The target is a Peptidase A2 domain-containing protein from Chloroflexota.

Target sequence: MGLIVKSLAFYGIKGTGKCEVLLDTGASTSFIRQDVAERLGEVRPTPVPLRFRLGNNTVMEADKTVDLMVEINGHKVWHYFLAVPELPYEVILGADFFQKWKIKLDPATEEFIIDEKALEILLA

Starting nanobody (VHH), numbered sequentially rather than by an antibody scheme: EVQLVESGGGLVQPGRSLTLSCAASGFTFSDAIMGWYRQAPGKQRELVAAIYHDLESYADSVKGRFTISRDNAKNSIYLQMNSLRPEDTALYYCAAYIPSPNTQYWGQGTQVTVSS

None of these binders was made or tested, and every structure and outcome is a computed prediction.

The first step was Asp54→Ala + Gln104→Ile. In the binder's CDR2 loop, Asp54 had hydrogen-bonded to target Ser28, while Gln104 in CDR3 had rested against target Pro47. The predicted verdict was reduced binding, so the starting design remained the current lead. The variant could not be placed reliably on the target, and either change could have been responsible.

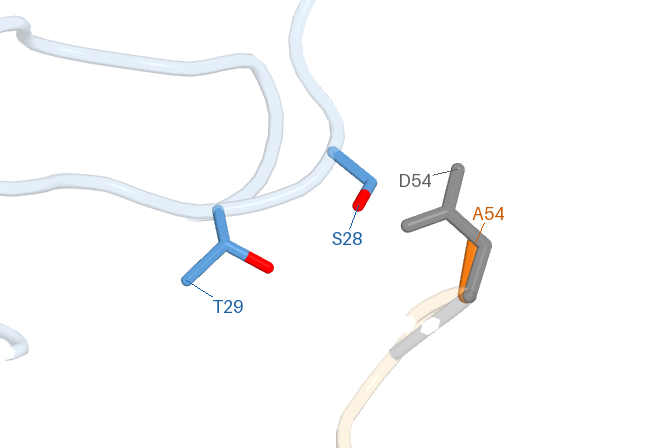
Asp54→Ala is shown with target Ser28 and Thr29, the old side chain in gray, the new in orange and target residues in blue. Here and below, any dashes link polar atoms that lie close in one sampled model; the text counts only contacts that most of the models share.

Asn102→His changed a CDR3 residue that had lain against target Arg44. As I read the prediction, this was a gain for binding, and the variant became the current lead. Histidine kept that contact and added a hydrogen bond to target Asp67. Its ring probably suited this mixed-charge patch because it can donate a hydrogen bond while staying neutral.

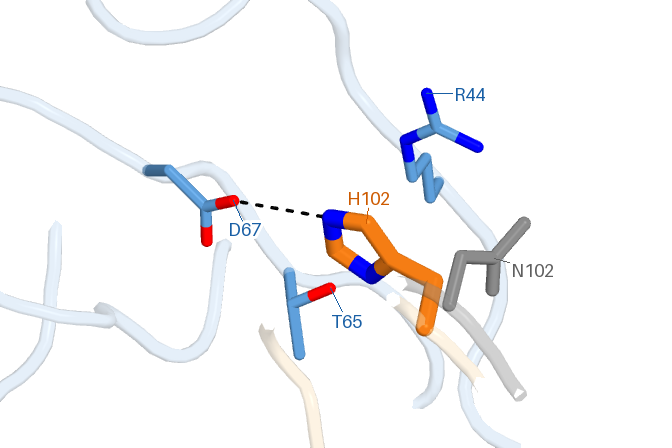
Asn102→His is shown with target Arg44, Thr65 and Asp67.

Leu55→Gln + His102→Ser replaced that histidine and a CDR2 leucine nestled among target Thr29, Leu50 and Phe52. Predicted affinity stood below that of the current lead. No dependable pose emerged. A polar amide may have suited the greasy patch poorly, and serine may have been too short to reach target Asp67.

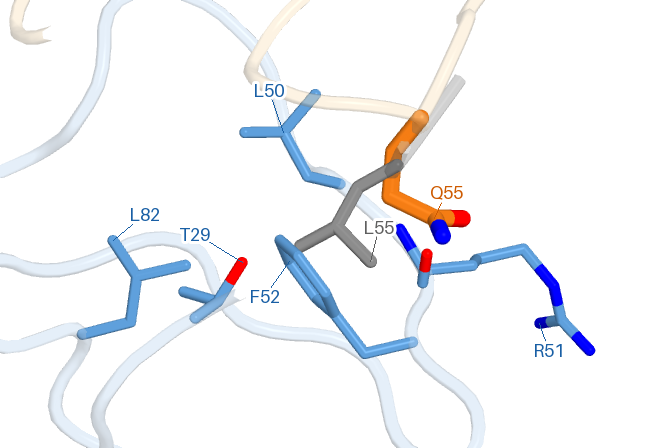
Leu55→Gln is shown with target Thr29, Leu50, Arg51, Phe52 and Leu82.

His53→Ser altered a CDR2 residue that had hydrogen-bonded to the target's Ser28 backbone and Thr29, and had touched target Asp96. With serine in place, the binder was predicted to fall far short of the current lead. Its placement was uncertain, but so small a side chain plausibly could not span the gap to those partners.

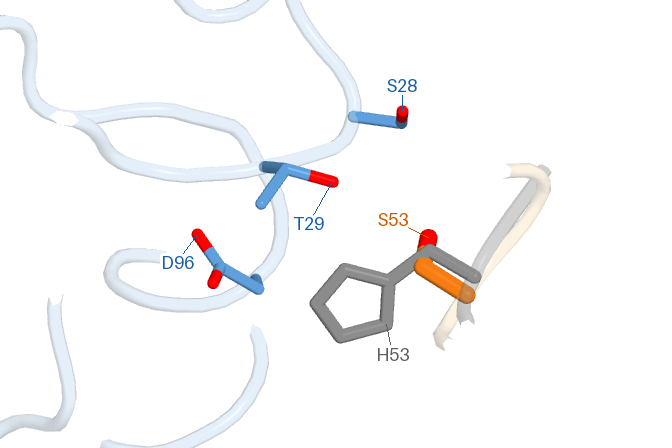
His53→Ser is shown with target Ser28, Thr29 and Asp96.

His102→Arg exchanged the histidine that had bridged target Arg44 and Asp67. This change within CDR3 disfavored binding in the model. Arginine still touched Arg44 but lost the hydrogen bond to Asp67 and brought two positive charges together, both likely costs.

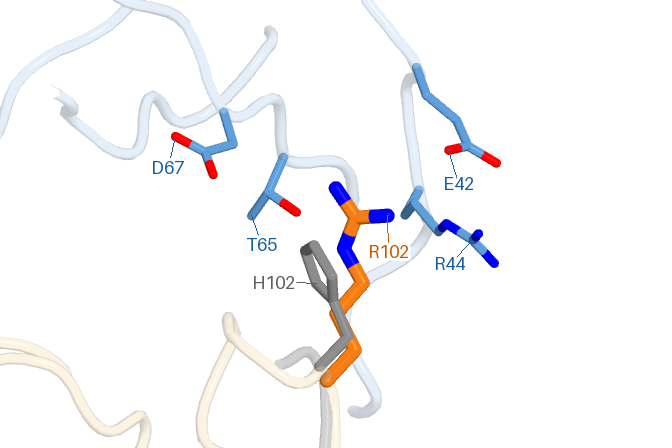
His102→Arg is shown with target Glu42, Arg44, Thr65 and Asp67.

The next step was Asp54→Leu + Ser100→Ala. The aspartate had bonded to target Ser28, and the CDR3 serine had touched target Tyr80. Once both were replaced, binding was expected to drop sharply relative to the current lead. The geometry was unresolved, though leucine's side chain cannot supply aspartate's hydrogen bond.

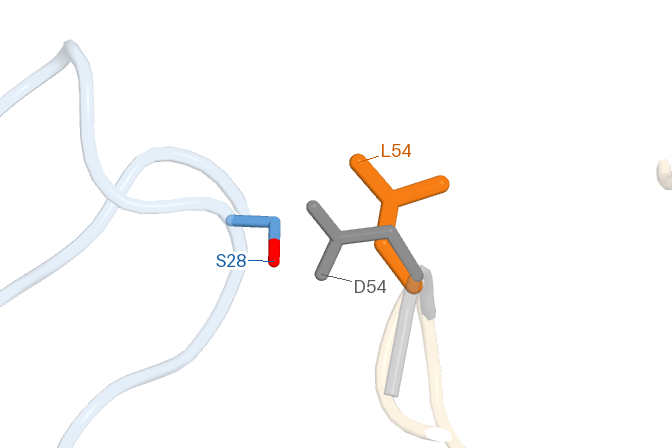
Asp54→Leu is shown with target Ser28.

Ser100→Val changed the serine beside target Tyr80 on its own. The computed verdict was essentially unchanged binding, and the change was not kept. Valine made no lasting contact with the target, suggesting that the serine's contact had contributed little and that Asp54→Leu was the likelier cause of the previous loss.

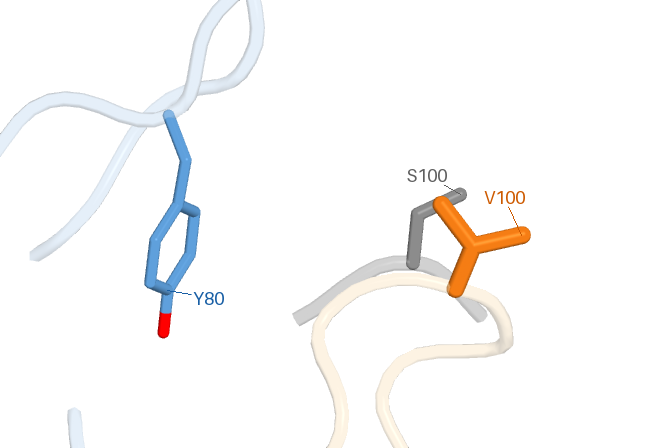
Ser100→Val is shown with target Tyr80.

Asp54→Gln + Gln104→Glu removed a negative charge beside target Ser28 and added one at the position touching target Pro47. The way I saw it, this was a large predicted loss for binding. There was no trustworthy structure to inspect. Glutamine can still hydrogen-bond, so aspartate's length or charge may have mattered, although the new glutamate could also have been at fault.

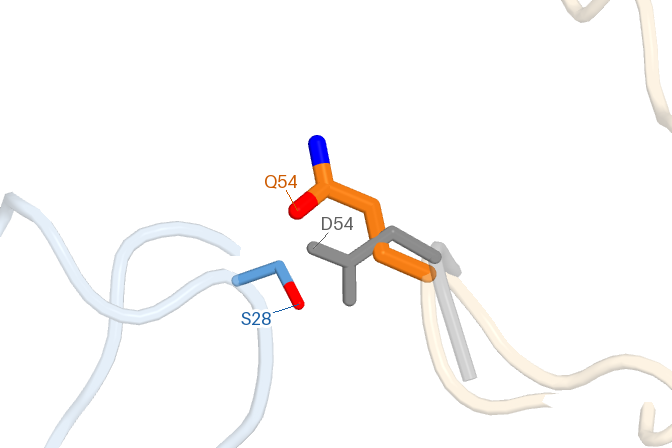
Asp54→Gln is shown with target Ser28.

In Tyr52→Ile + His102→Arg, the CDR2 tyrosine had pressed against target Thr29, Leu50 and Leu82, and the histidine had met target Arg44 and Asp67. Computed affinity stood far below that of the current lead, with no convincing pose. Because His102→Arg alone had cost less, losing the broad aromatic ring probably added to the damage.

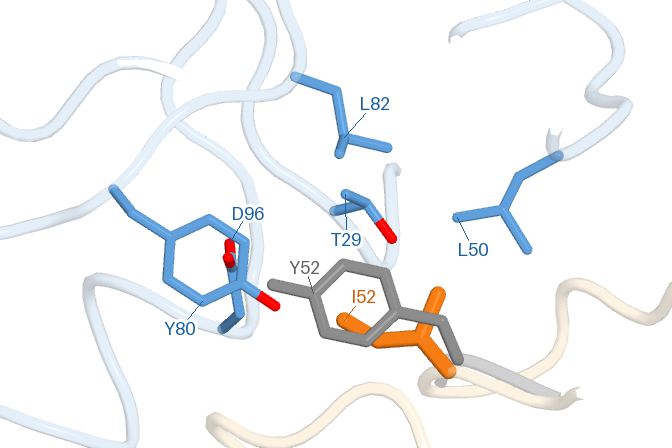
Tyr52→Ile is shown with target Thr29, Leu50, Tyr80, Leu82 and Asp96.

Asp54→Pro + Tyr97→Arg replaced the partner of target Ser28 and a CDR3 ring lying on target Pro47. With both in place, the modelled binder badly underperformed the current lead. Its contacts could not be established. Proline might have distorted CDR2, while arginine gave up the favorable packing of an aromatic ring on a proline.

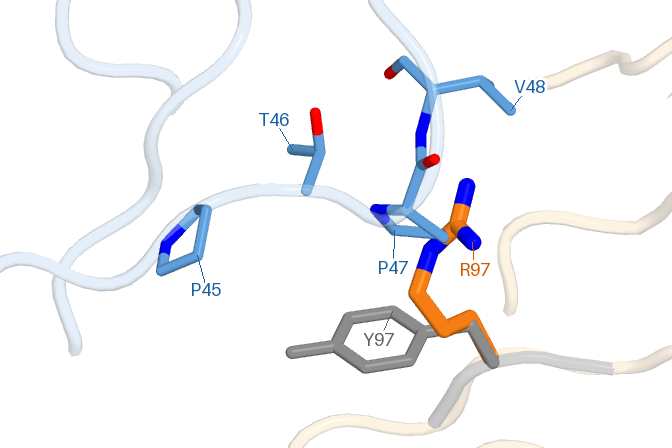
Tyr97→Arg, laid onto the earlier design's pose, is shown with target Pro45, Thr46, Pro47 and Val48.

Tyr58→Arg + His102→Ile changed a CDR2 residue with no stable target contact, along with the histidine at target Arg44 and Asp67. Together, these changes in the binding loops were predicted to disfavor binding. The pose was unclear, but isoleucine's side chain cannot hydrogen-bond to Asp67, which fitted the earlier results at this position.

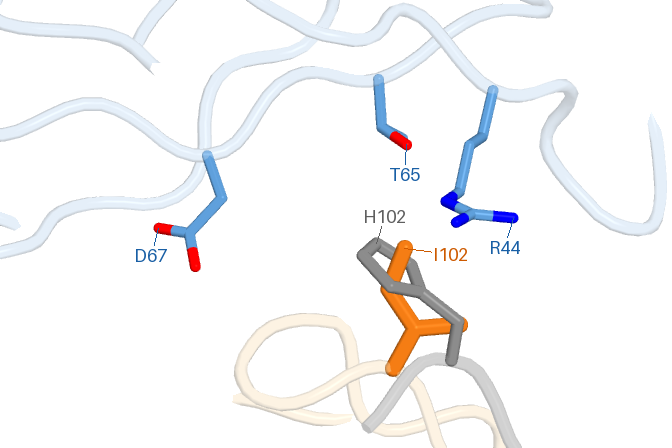
His102→Ile is shown with target Arg44, Thr65 and Asp67.

Asp31→Glu lengthened a CDR1 residue that had touched target Tyr80 and formed a salt bridge with target Lys100. Binding was expected to stay about level with the current lead, which was retained. Glutamate kept the salt bridge without the Tyr80 contact, so charge seemed to matter more than exact length.

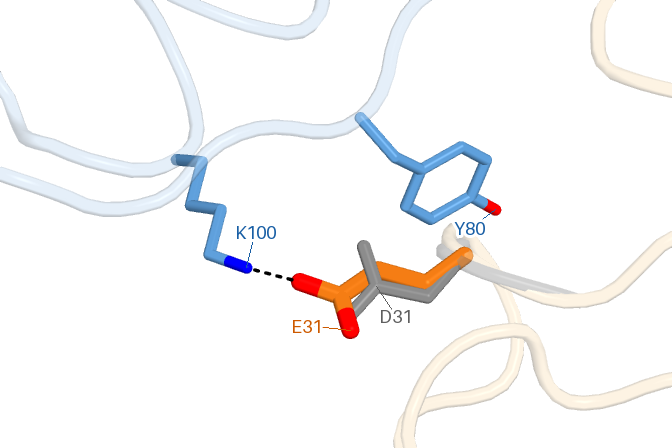
Asp31→Glu is shown with target Tyr80 and Lys100.

In CDR2, Ser57→Arg + Tyr58→Val replaced a serine hydrogen-bonded to the backbone of target Pro49 and its unengaged neighbor. The predicted verdict was little difference in binding, and neither change was carried forward. Arginine touched Pro49 and formed a salt bridge with target Glu61, but also approached the positive target Arg51, while valine found no steady partner. Nearby, binder Leu55 gained contact with target Phe31, and binder Glu56 gained a backbone hydrogen bond with Arg51. The gains and costs may have cancelled.

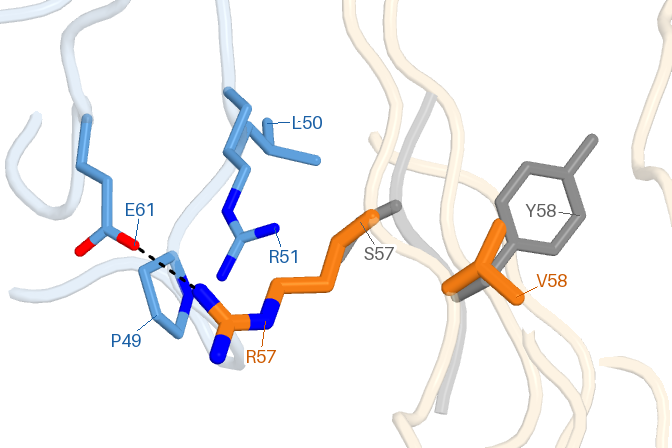
Ser57→Arg + Tyr58→Val is shown with target Pro49, Leu50, Arg51 and Glu61.

His53→Asn returned to the histidine that had contacted target Ser28, Thr29 and Asp96. To my eye, the prediction was a non-event for binding, and histidine stayed. Asparagine kept only the hydrogen bond to Thr29. Set beside the serine result, this suggested that reaching Thr29 with a polar group was the position's main job.

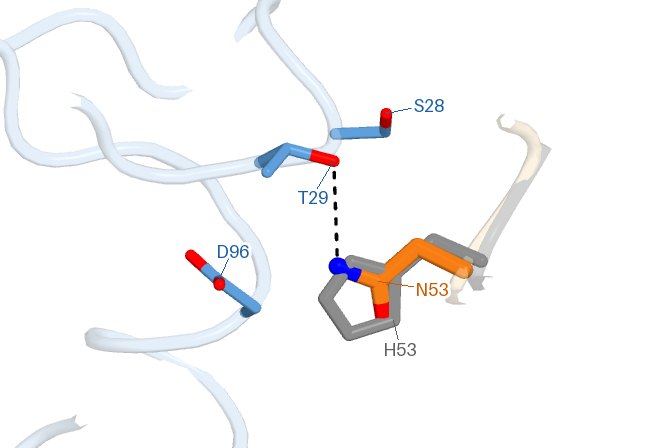
His53→Asn is shown with target Ser28, Thr29 and Asp96.

Thr28→Ile + Pro99→Leu changed a CDR1 threonine with no persistent target contact and a CDR3 proline against target Tyr80. With these in place, the binder was predicted to outperform the current lead, and it took over. Leucine stayed on Tyr80, isoleucine remained unengaged, and binder Leu55 picked up target Phe31. Leucine may have fitted the ring better, but the contacts did not settle which change helped.

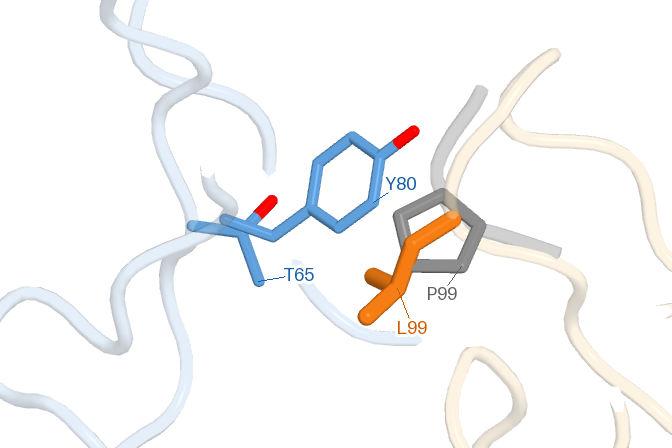
Pro99→Leu is shown with target Thr65 and Tyr80.

Asp31→Leu + Leu99→Lys replaced two binder residues that had touched target Tyr80, the aspartate also pairing with target Lys100. These changes within the binding region strongly disfavored binding in the model. No reliable pose was found. Losing the salt bridge and putting a charge at a hydrophobic contact were both plausible causes.

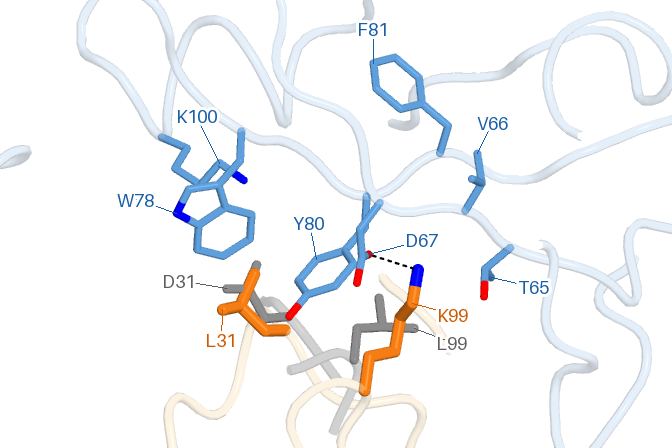
Asp31→Leu + Leu99→Lys is shown with target residues including Thr65, Asp67, Trp78, Tyr80 and Lys100.

In Glu56→Tyr + Leu99→Phe, the CDR2 glutamate had shared a backbone-to-backbone hydrogen bond with target Arg51, and the leucine had leaned on target Tyr80. Once both were changed, binding was expected to increase, and this variant became the current lead. Tyrosine kept the backbone bond and also lay against Arg51, as did binder Leu55, while phenylalanine reached target Thr65 as well as Tyr80. The rings probably covered more surface, though neither was tried alone.

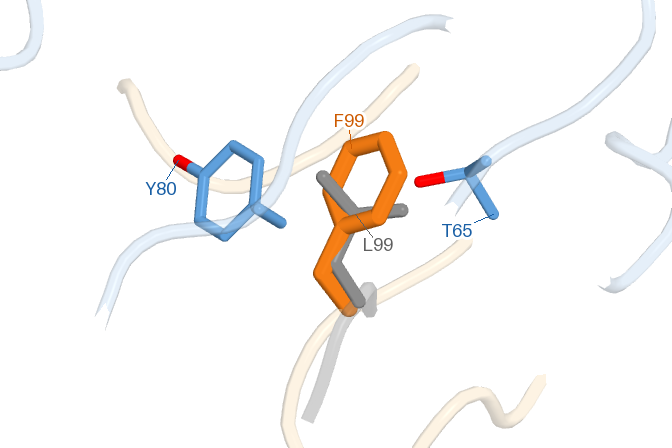
Leu99→Phe is shown with target Thr65 and Tyr80.

That design was the best overall, carrying Thr28→Ile + Glu56→Tyr + Pro99→Phe + Asn102→His. It was predicted to bind far better than the start, with moderate confidence in its modelled interface.

Final sequence: EVQLVESGGGLVQPGRSLTLSCAASGFIFSDAIMGWYRQAPGKQRELVAAIYHDLYSYADSVKGRFTISRDNAKNSIYLQMNSLRPEDTALYYCAAYIFSPHTQYWGQGTQVTVSS

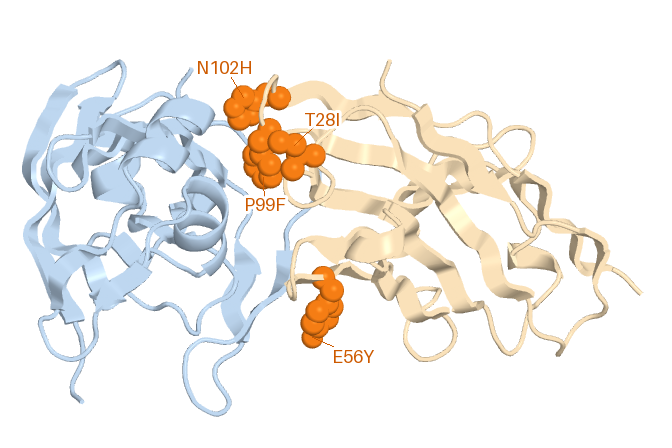
The final complex is shown with the target in pale blue, the binder in pale orange and side chains that differ from the start as orange spheres.

Against this target, the predictions favored a CDR2 that combined polar and hydrophobic contacts. Binder position 53 needed a side chain able to reach target Thr29, either histidine or asparagine, and Asp54 bonded to target Ser28. Binder Tyr52 and Leu55 covered the patch around target Leu50, while Ile33, Leu47 and Tyr97 lined the target's Thr46 to Val48 stretch.

The clearest single gain was histidine at binder position 102, beside target Arg44 and Asp67. Aromatic residues at binder positions 56 and 99 were favored as a pair. Either acidic residue served at 31, although its salt bridge was absent from the final model, and position 100 tolerated valine.

The predictions argued against serine at 53 and arginine at 102. Less certainly, because these came only in paired changes, they also disfavored replacing Asp54, removing the rings at 52 or 97, or placing leucine at 31, glutamine at 55 or lysine at 99.